The starting design is a nanobody that sits on its target with all three of its CDR loops in contact. The target is a tRNA synthetase RNA-binding protein from an unclassified Marinitoga, or possibly one domain of it. All structures and binding effects described here are computed, and nothing has been measured.

Target sequence: MRLDKFLKTHRIIKRRTIANELAKSGKIQKNGKNLKPSYEVKIGDTIDILLYNKKIIFKVLEDYKIELLQEINVNKNT

Starting nanobody: QVKLEESGGGSVQAGGSLRLSCAASGHVSALLYIGWFRQVPGKEREGVARIFLANGNTWYADSVRDRFTISQDNAKNTVYLQMNSLKLEDTAIYYCTLFGPFGEFTPEEVDVWGQGTQVTVSS

Here is the predicted structure of the unmutated complex.
Amino acid sequence: MRLDKFLKTHRIIKRRTIANELAKSGKIQKNGKNLKPSYEVKIGDTIDILLYNKKIIFKVLEDYKIELLQEINVNKNT
Amino acid sequence: QVKLEESGGGSVQAGGSLRLSCAASGHVSALLYIGWFRQVPGKEREGVARIFLANGNTWYADSVRDRFTISQDNAKNTVYLQMNSLKLEDTAIYYCTLFGPFGEFTPEEVDVWGQGTQVTVSS
Repeated sequence: MRLDKFLKTHRIIKRRTIANELAKSGKIQKNGKNLKPSYEVKIGDTIDILLYNKKIIFKVLEDYKIELLQEINVNKNT
Repeated sequence: QVKLEESGGGSVQAGGSLRLSCAASGHVSALLYIGWFRQVPGKEREGVARIFLANGNTWYADSVRDRFTISQDNAKNTVYLQMNSLKLEDTAIYYCTLFGPFGEFTPEEVDVWGQGTQVTVSS
């Protein structure tokens, strides 16, 4: 499944075209490397998302489900 | 497909309390926000409170801070808005919303809207 479709399917982004801007700004990574919107997401992938005040690391499971692995720099009331 | 169903709206006297519920049907990723917007007639929709589903982190508008509490029950796939010390100014249609982690808490960034529930505060 393409990364842009994967992110839209999970509603992490509202439109697939938003994935291009997020990828260019380095907000979606695997092993410290920026992912393109066309990246073929694989079961077992570990993906980092850079949010406003935190970094989220998740694993791609069977049926392209998400398991949260780690969350760094948690803010209250944000 | 995700649908949001609000409940718990109604009429209450000023100083009273109401609890709104938002039940999500379908799969909702933990990497999403559920939040409440409200709309006063003649005004734009404004953000009230939101919660990040993965860790329960919350945010509140200044106008409702210390009076409203947003919480979640992951076992029931439900988010609650406890509204205490209600004021006349809290009268509005309240919308449950679902949105992604990258956007600001604004109506334009909302992915899914509930149908809305009326809250009326009277003196």

Residues are numbered sequentially along each chain, not by an antibody scheme, and mutations are always in the nanobody. In CDR1, S29 and L32 rest against target H10 and R11, and L31 against target I56, F58 and I66. In CDR2, F52 and A54 meet target I56 and L68, while N55 hydrogen-bonds to target E71. CDR3 sets P101 and F102 on a hydrophobic patch around target I12 and L51, binds target K14 through its backbone, and pairs D111 with target R11. Each mutant is built on, and compared with, the best design so far.

N55Y is predicted to be harmful. The CDR2 asparagine hydrogen-bonded to target E71, and with tyrosine the nanobody cannot be placed reliably, so the cause is uncertain.

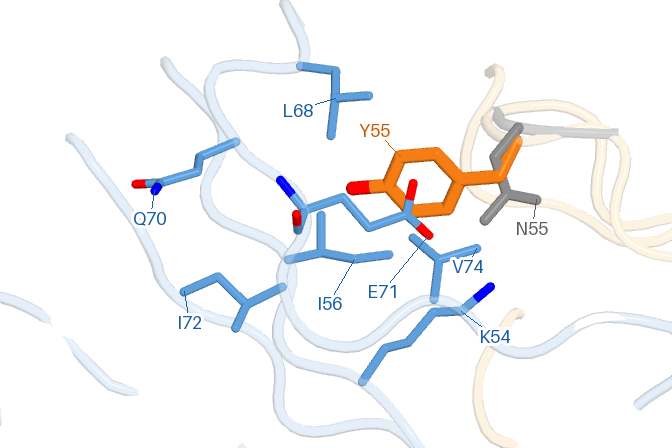
N55Y overlaid on the earlier pose near target L68 and E71, with the old side chain gray, the new one orange and target residues blue. Each close-up shows one of several predicted models, with close polar atoms joined by dashes; the text counts only contacts that most of the models share.

L31I+F52L outperforms the starting design in silico, and both mutations are kept. The pose shifts: I31 retains the leucine's partners and adds target I12 and L68, while L52 gives up target I56 and only grazes L68. P101 gains target I56 and a backbone hydrogen bond to target K54, although N55 loses its bond. The hydrophobic surfaces may fit together better, but neither mutation can be credited alone.

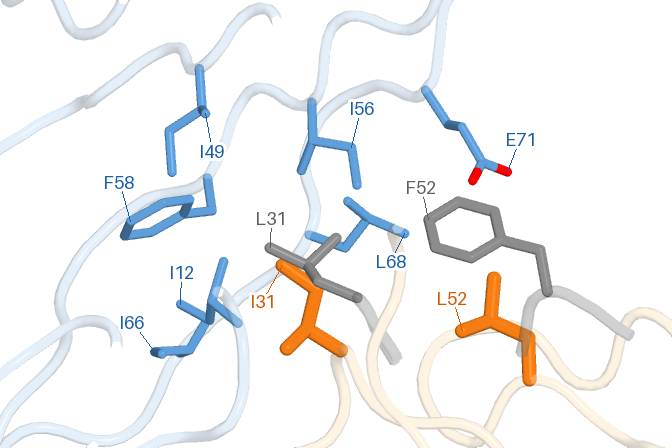
L31I+F52L among target I12, I56, I66 and L68.

With F102G, the modelled interface deteriorates. The CDR3 ring covered target I12, I13, I49, L51, K54 and I56, and without it no dependable pose emerges. Glycine presumably leaves this largely nonpolar patch bare.

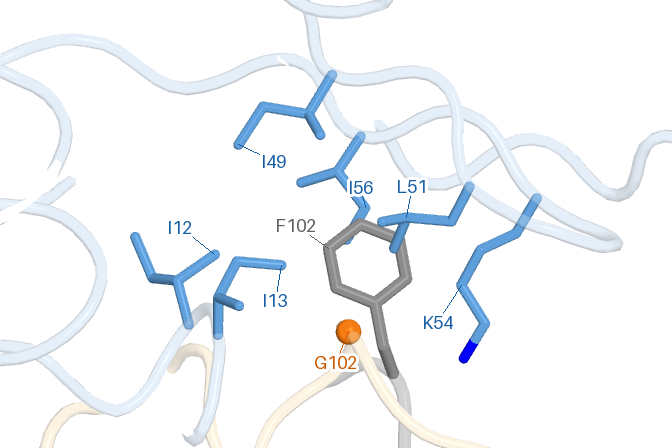
F102G beside target I12, I49, L51 and I56.

The predicted effect of L32N is strongly positive, and it is carried forward. Leucine merely lay against target R11. Asparagine keeps that contact and hydrogen-bonds to both R11 and the backbone of target H10, so an amide seems better matched to this polar spot. The nanobody's H27 and L98 also engage R11, while I31 loses target I56 and F58.

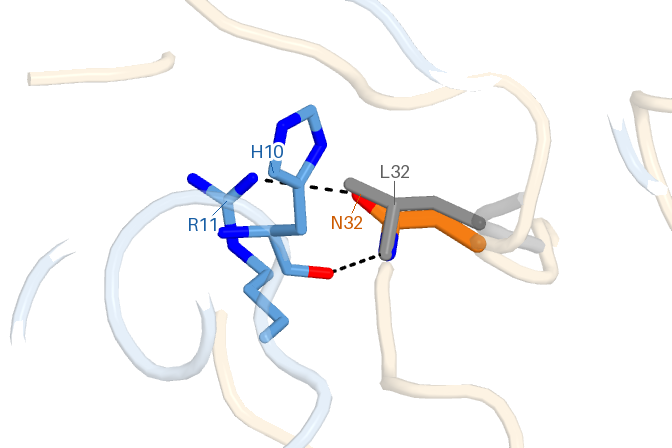
L32N beside target H10 and R11.

P101R is predicted to be very harmful. Proline lay against target I12 and I56 and bonded to target K54 through its backbone. Arginine forms a salt bridge with target E71 but brings its positive charge close to K54, and the nanobody's Y33 loses its hydrogen bonds to both. Repulsion and lost contacts probably outweigh the new charge pair.

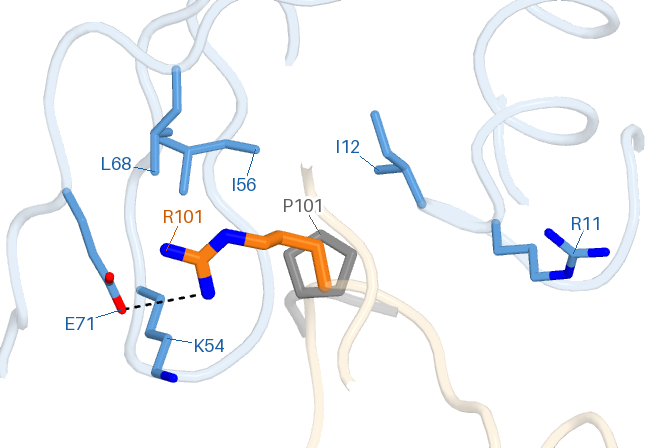
P101R near target I12, K54, I56 and E71.

F102V underperforms badly in silico. Valine touches target I12, I13 and L51 and makes a backbone hydrogen bond with I12, but lacks the ring's reach to I49, Y52, K54 and I56. The nanobody's S29 also leaves target H10. Hydrophobicity alone appears insufficient here.

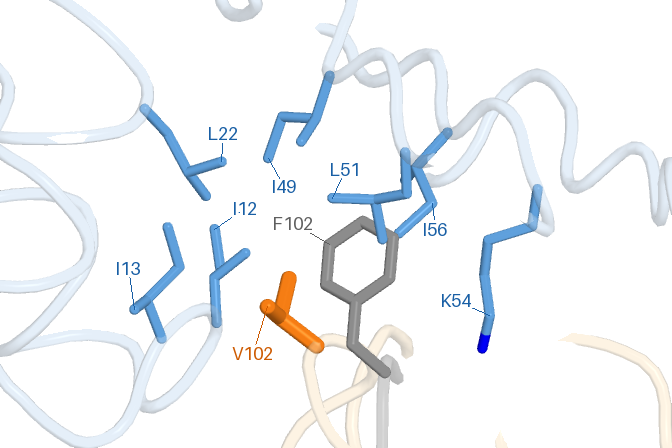
F102V among target I12, I13, I49 and L51.

The modelled interface deteriorates sharply with N55V+F102L. Position 55 goes from brushing target L68 to having no stable partner. Leucine keeps much of the phenylalanine's patch but misses target I49 and Y52, and N32 loses its bond to target R11. Reduced coverage may contribute, though the mutations are not tested separately.

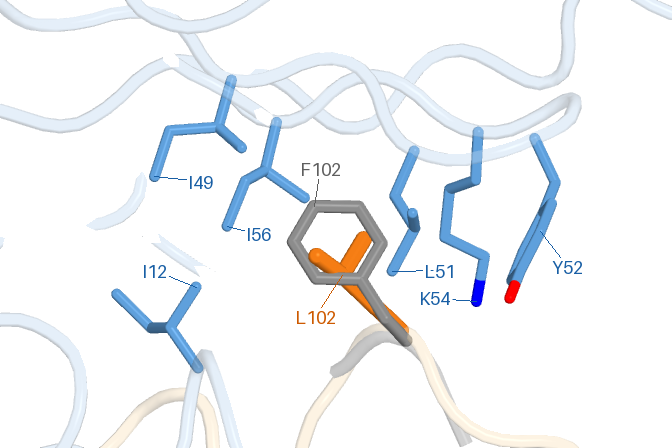
F102L beside target I49, L51, Y52 and I56.

For S29G+L52G, the predicted effect is strongly negative. G29 loses the serine's hydrogen bond to target H10, and G52 loses the leucine's light contact with target L68 and E71. H27, N32 and L98 also lose interactions with target R11. Either glycine might loosen its loop.

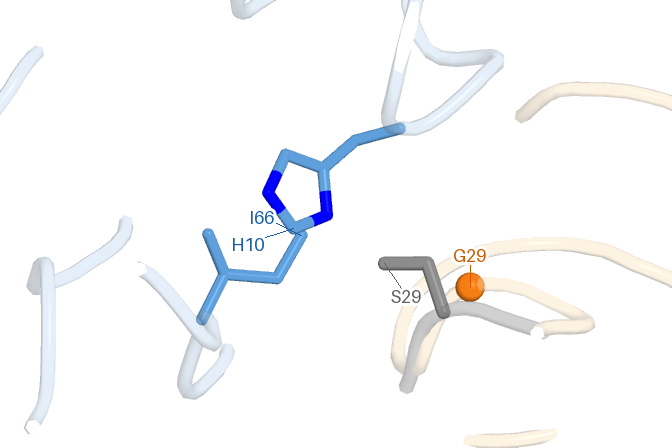
S29G near target H10 and I66.

L98Y is predicted to do serious harm. This CDR3 leucine lay against target R11, and the mutant has no trustworthy pose. The site may need leucine's particular shape, but there are no mutant contacts to confirm it.

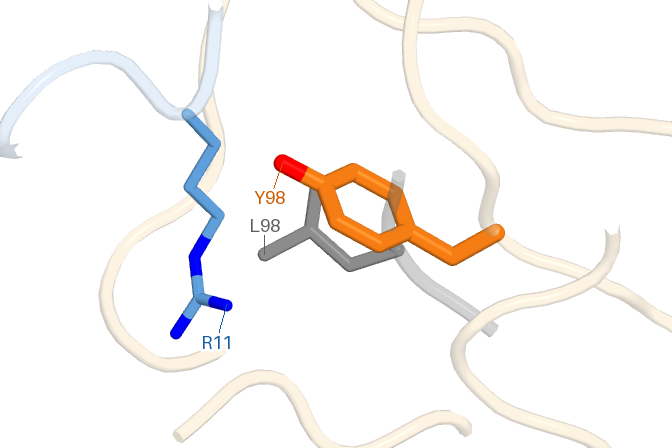
L98Y beside target R11.

I31L+A54L heavily underperforms in silico. I31 touched target I12, I66 and L68, and A54 also met L68, but the mutant cannot be positioned with confidence. Crowding near L68 is conceivable, although the contacts cannot show which mutation is responsible.

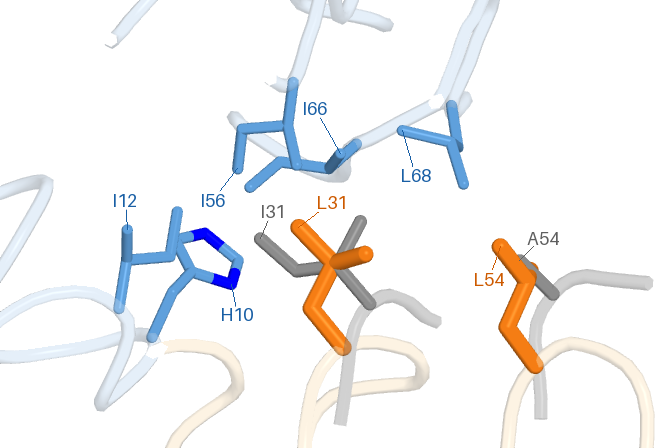
I31L+A54L near target I12, I66 and L68.

E109D is predicted to be harmless, but brings no gain and is not kept. Both residues hydrogen-bond to target K14 through the CDR3 backbone, which probably explains why side-chain length matters little.

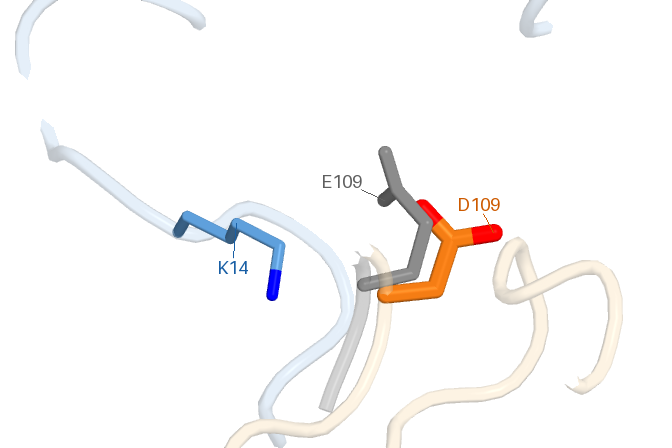
E109D beside target K14.

With S29N, the predicted effect is strongly negative. Asparagine still bonds to target H10 and adds a hydrogen bond to the backbone of target I66. However, N32 loses its bonds to the H10 backbone and to R11, binding the R11 backbone instead. The larger residue seems to gain its contact at the expense of the neighboring network.

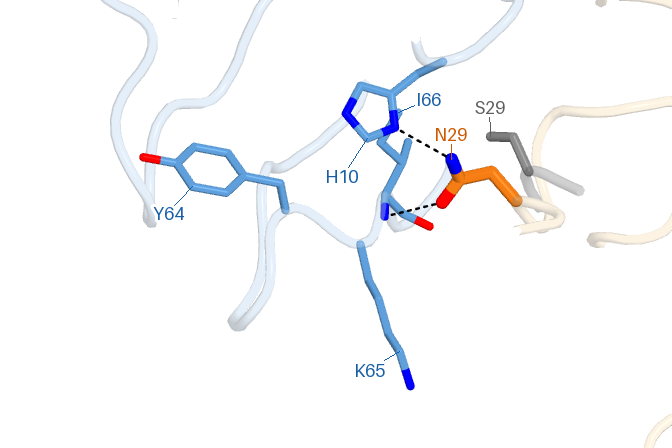
S29N near target H10 and I66.

G103S improves the modelled interface and joins the best design so far. Glycine had no lasting target contact, whereas serine hydrogen-bonds to target K14 with no other contacts changing. A small polar residue appears to add a partner for the lysine without disturbing CDR3.

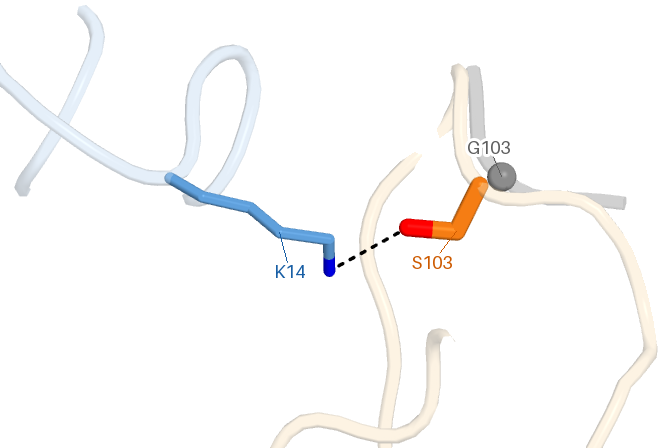
G103S beside target K14.

N32Y+P101V is predicted to be very harmful. Tyrosine makes none of the asparagine's contacts with target H10 and R11. Valine keeps the backbone bond to target K54 but loses target I12 and I56. The pose shifts, and new contacts with target E71 apparently fail to compensate. Either mutation could be responsible.

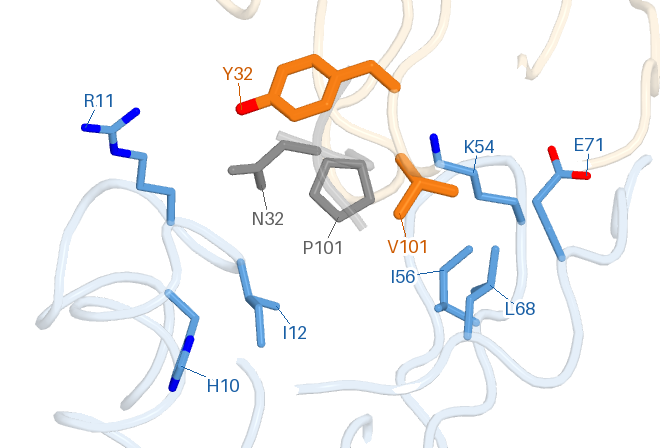
N32Y+P101V near target H10, R11, I12 and K54.

F102A+E109D underperforms in silico. Alanine retains only target L51 from the ring's patch, and S103 loses target K14, while D109 preserves the backbone bond to that lysine. Since E109D alone was neutral earlier, F102A is the likelier cause.

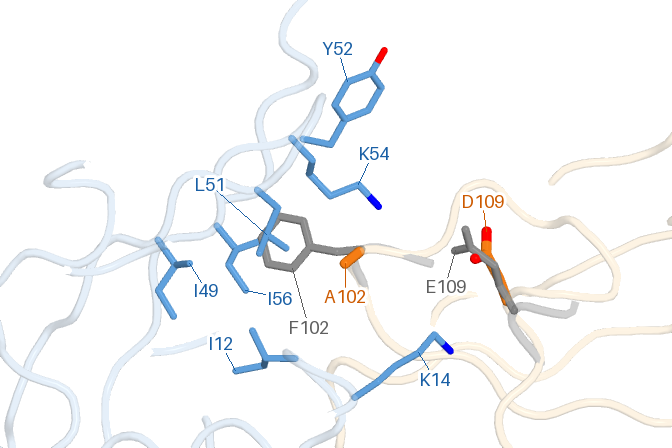
F102A+E109D near target K14, I49, L51 and I56.

The modelled interface deteriorates greatly with A30L+G100S. L30 loses the alanine's marginal contact with target I66. S100 presses against target R11 and I12, where glycine only skimmed R11, and both H27 and N32 lose interactions with that arginine. Serine may intrude on this network, but its effect is not isolated.

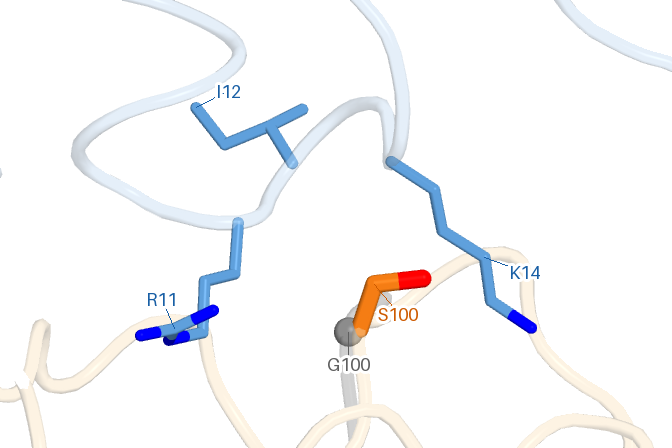
G100S near target R11, I12 and K14.

L98I is predicted to be severely harmful. Leucine's contact with target R11 gives way to an unreliable pose, as with tyrosine. Because isoleucine is the same size as leucine, shape may matter more than bulk alone.

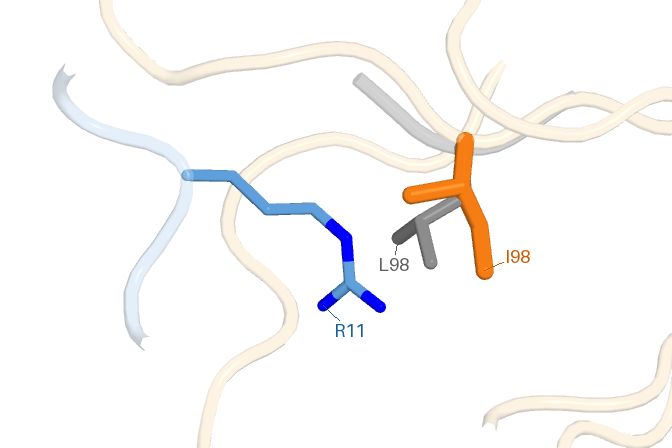
L98I overlaid on the earlier pose beside target R11.

The best design overall carries L31I+L32N+F52L+G103S. It far outperforms the starting design in silico, and its interface is predicted with confidence.

Final nanobody: QVKLEESGGGSVQAGGSLRLSCAASGHVSAINYIGWFRQVPGKEREGVARILLANGNTWYADSVRDRFTISQDNAKNTVYLQMNSLKLEDTAIYYCTLFGPFSEFTPEEVDVWGQGTQVTVSS

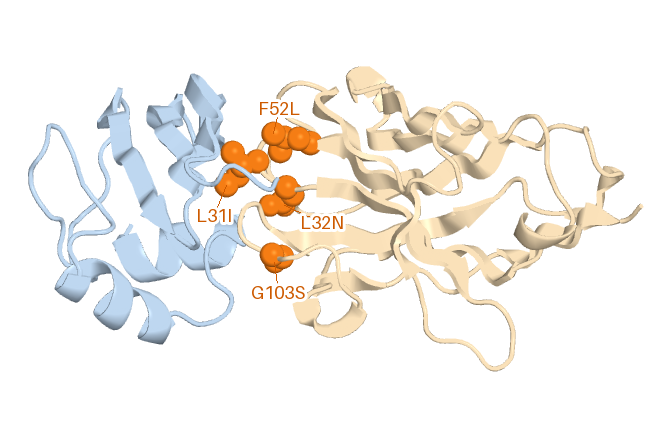
The final complex, with the target pale blue, the nanobody pale orange and the side chains that differ from the start as orange spheres.

The predictions favor a binder that combines hydrophobic coverage with well-placed polar groups. On the target patch around I12, I49, L51 and I56, they favor phenylalanine at nanobody position 102 over every smaller residue tried, with proline beside it at 101. I31 and A54 extend this coverage to target I66 and L68, with I31 supported as a pair with L52. Around target H10 and R11, they favor a small hydrogen-bonding serine at 29, an asparagine at 32 and leucine specifically at 98. Target K14 is served by serine at 103, the backbone at 109 and a salt bridge from D111, while the nanobody's Y33 bonds to target K54 and E71.

The predictions disfavor shrinking position 102, placing a positive charge near target K54, and putting tyrosine at 55. They also disfavor new contacts that cost the hydrogen bonds around target H10 and R11.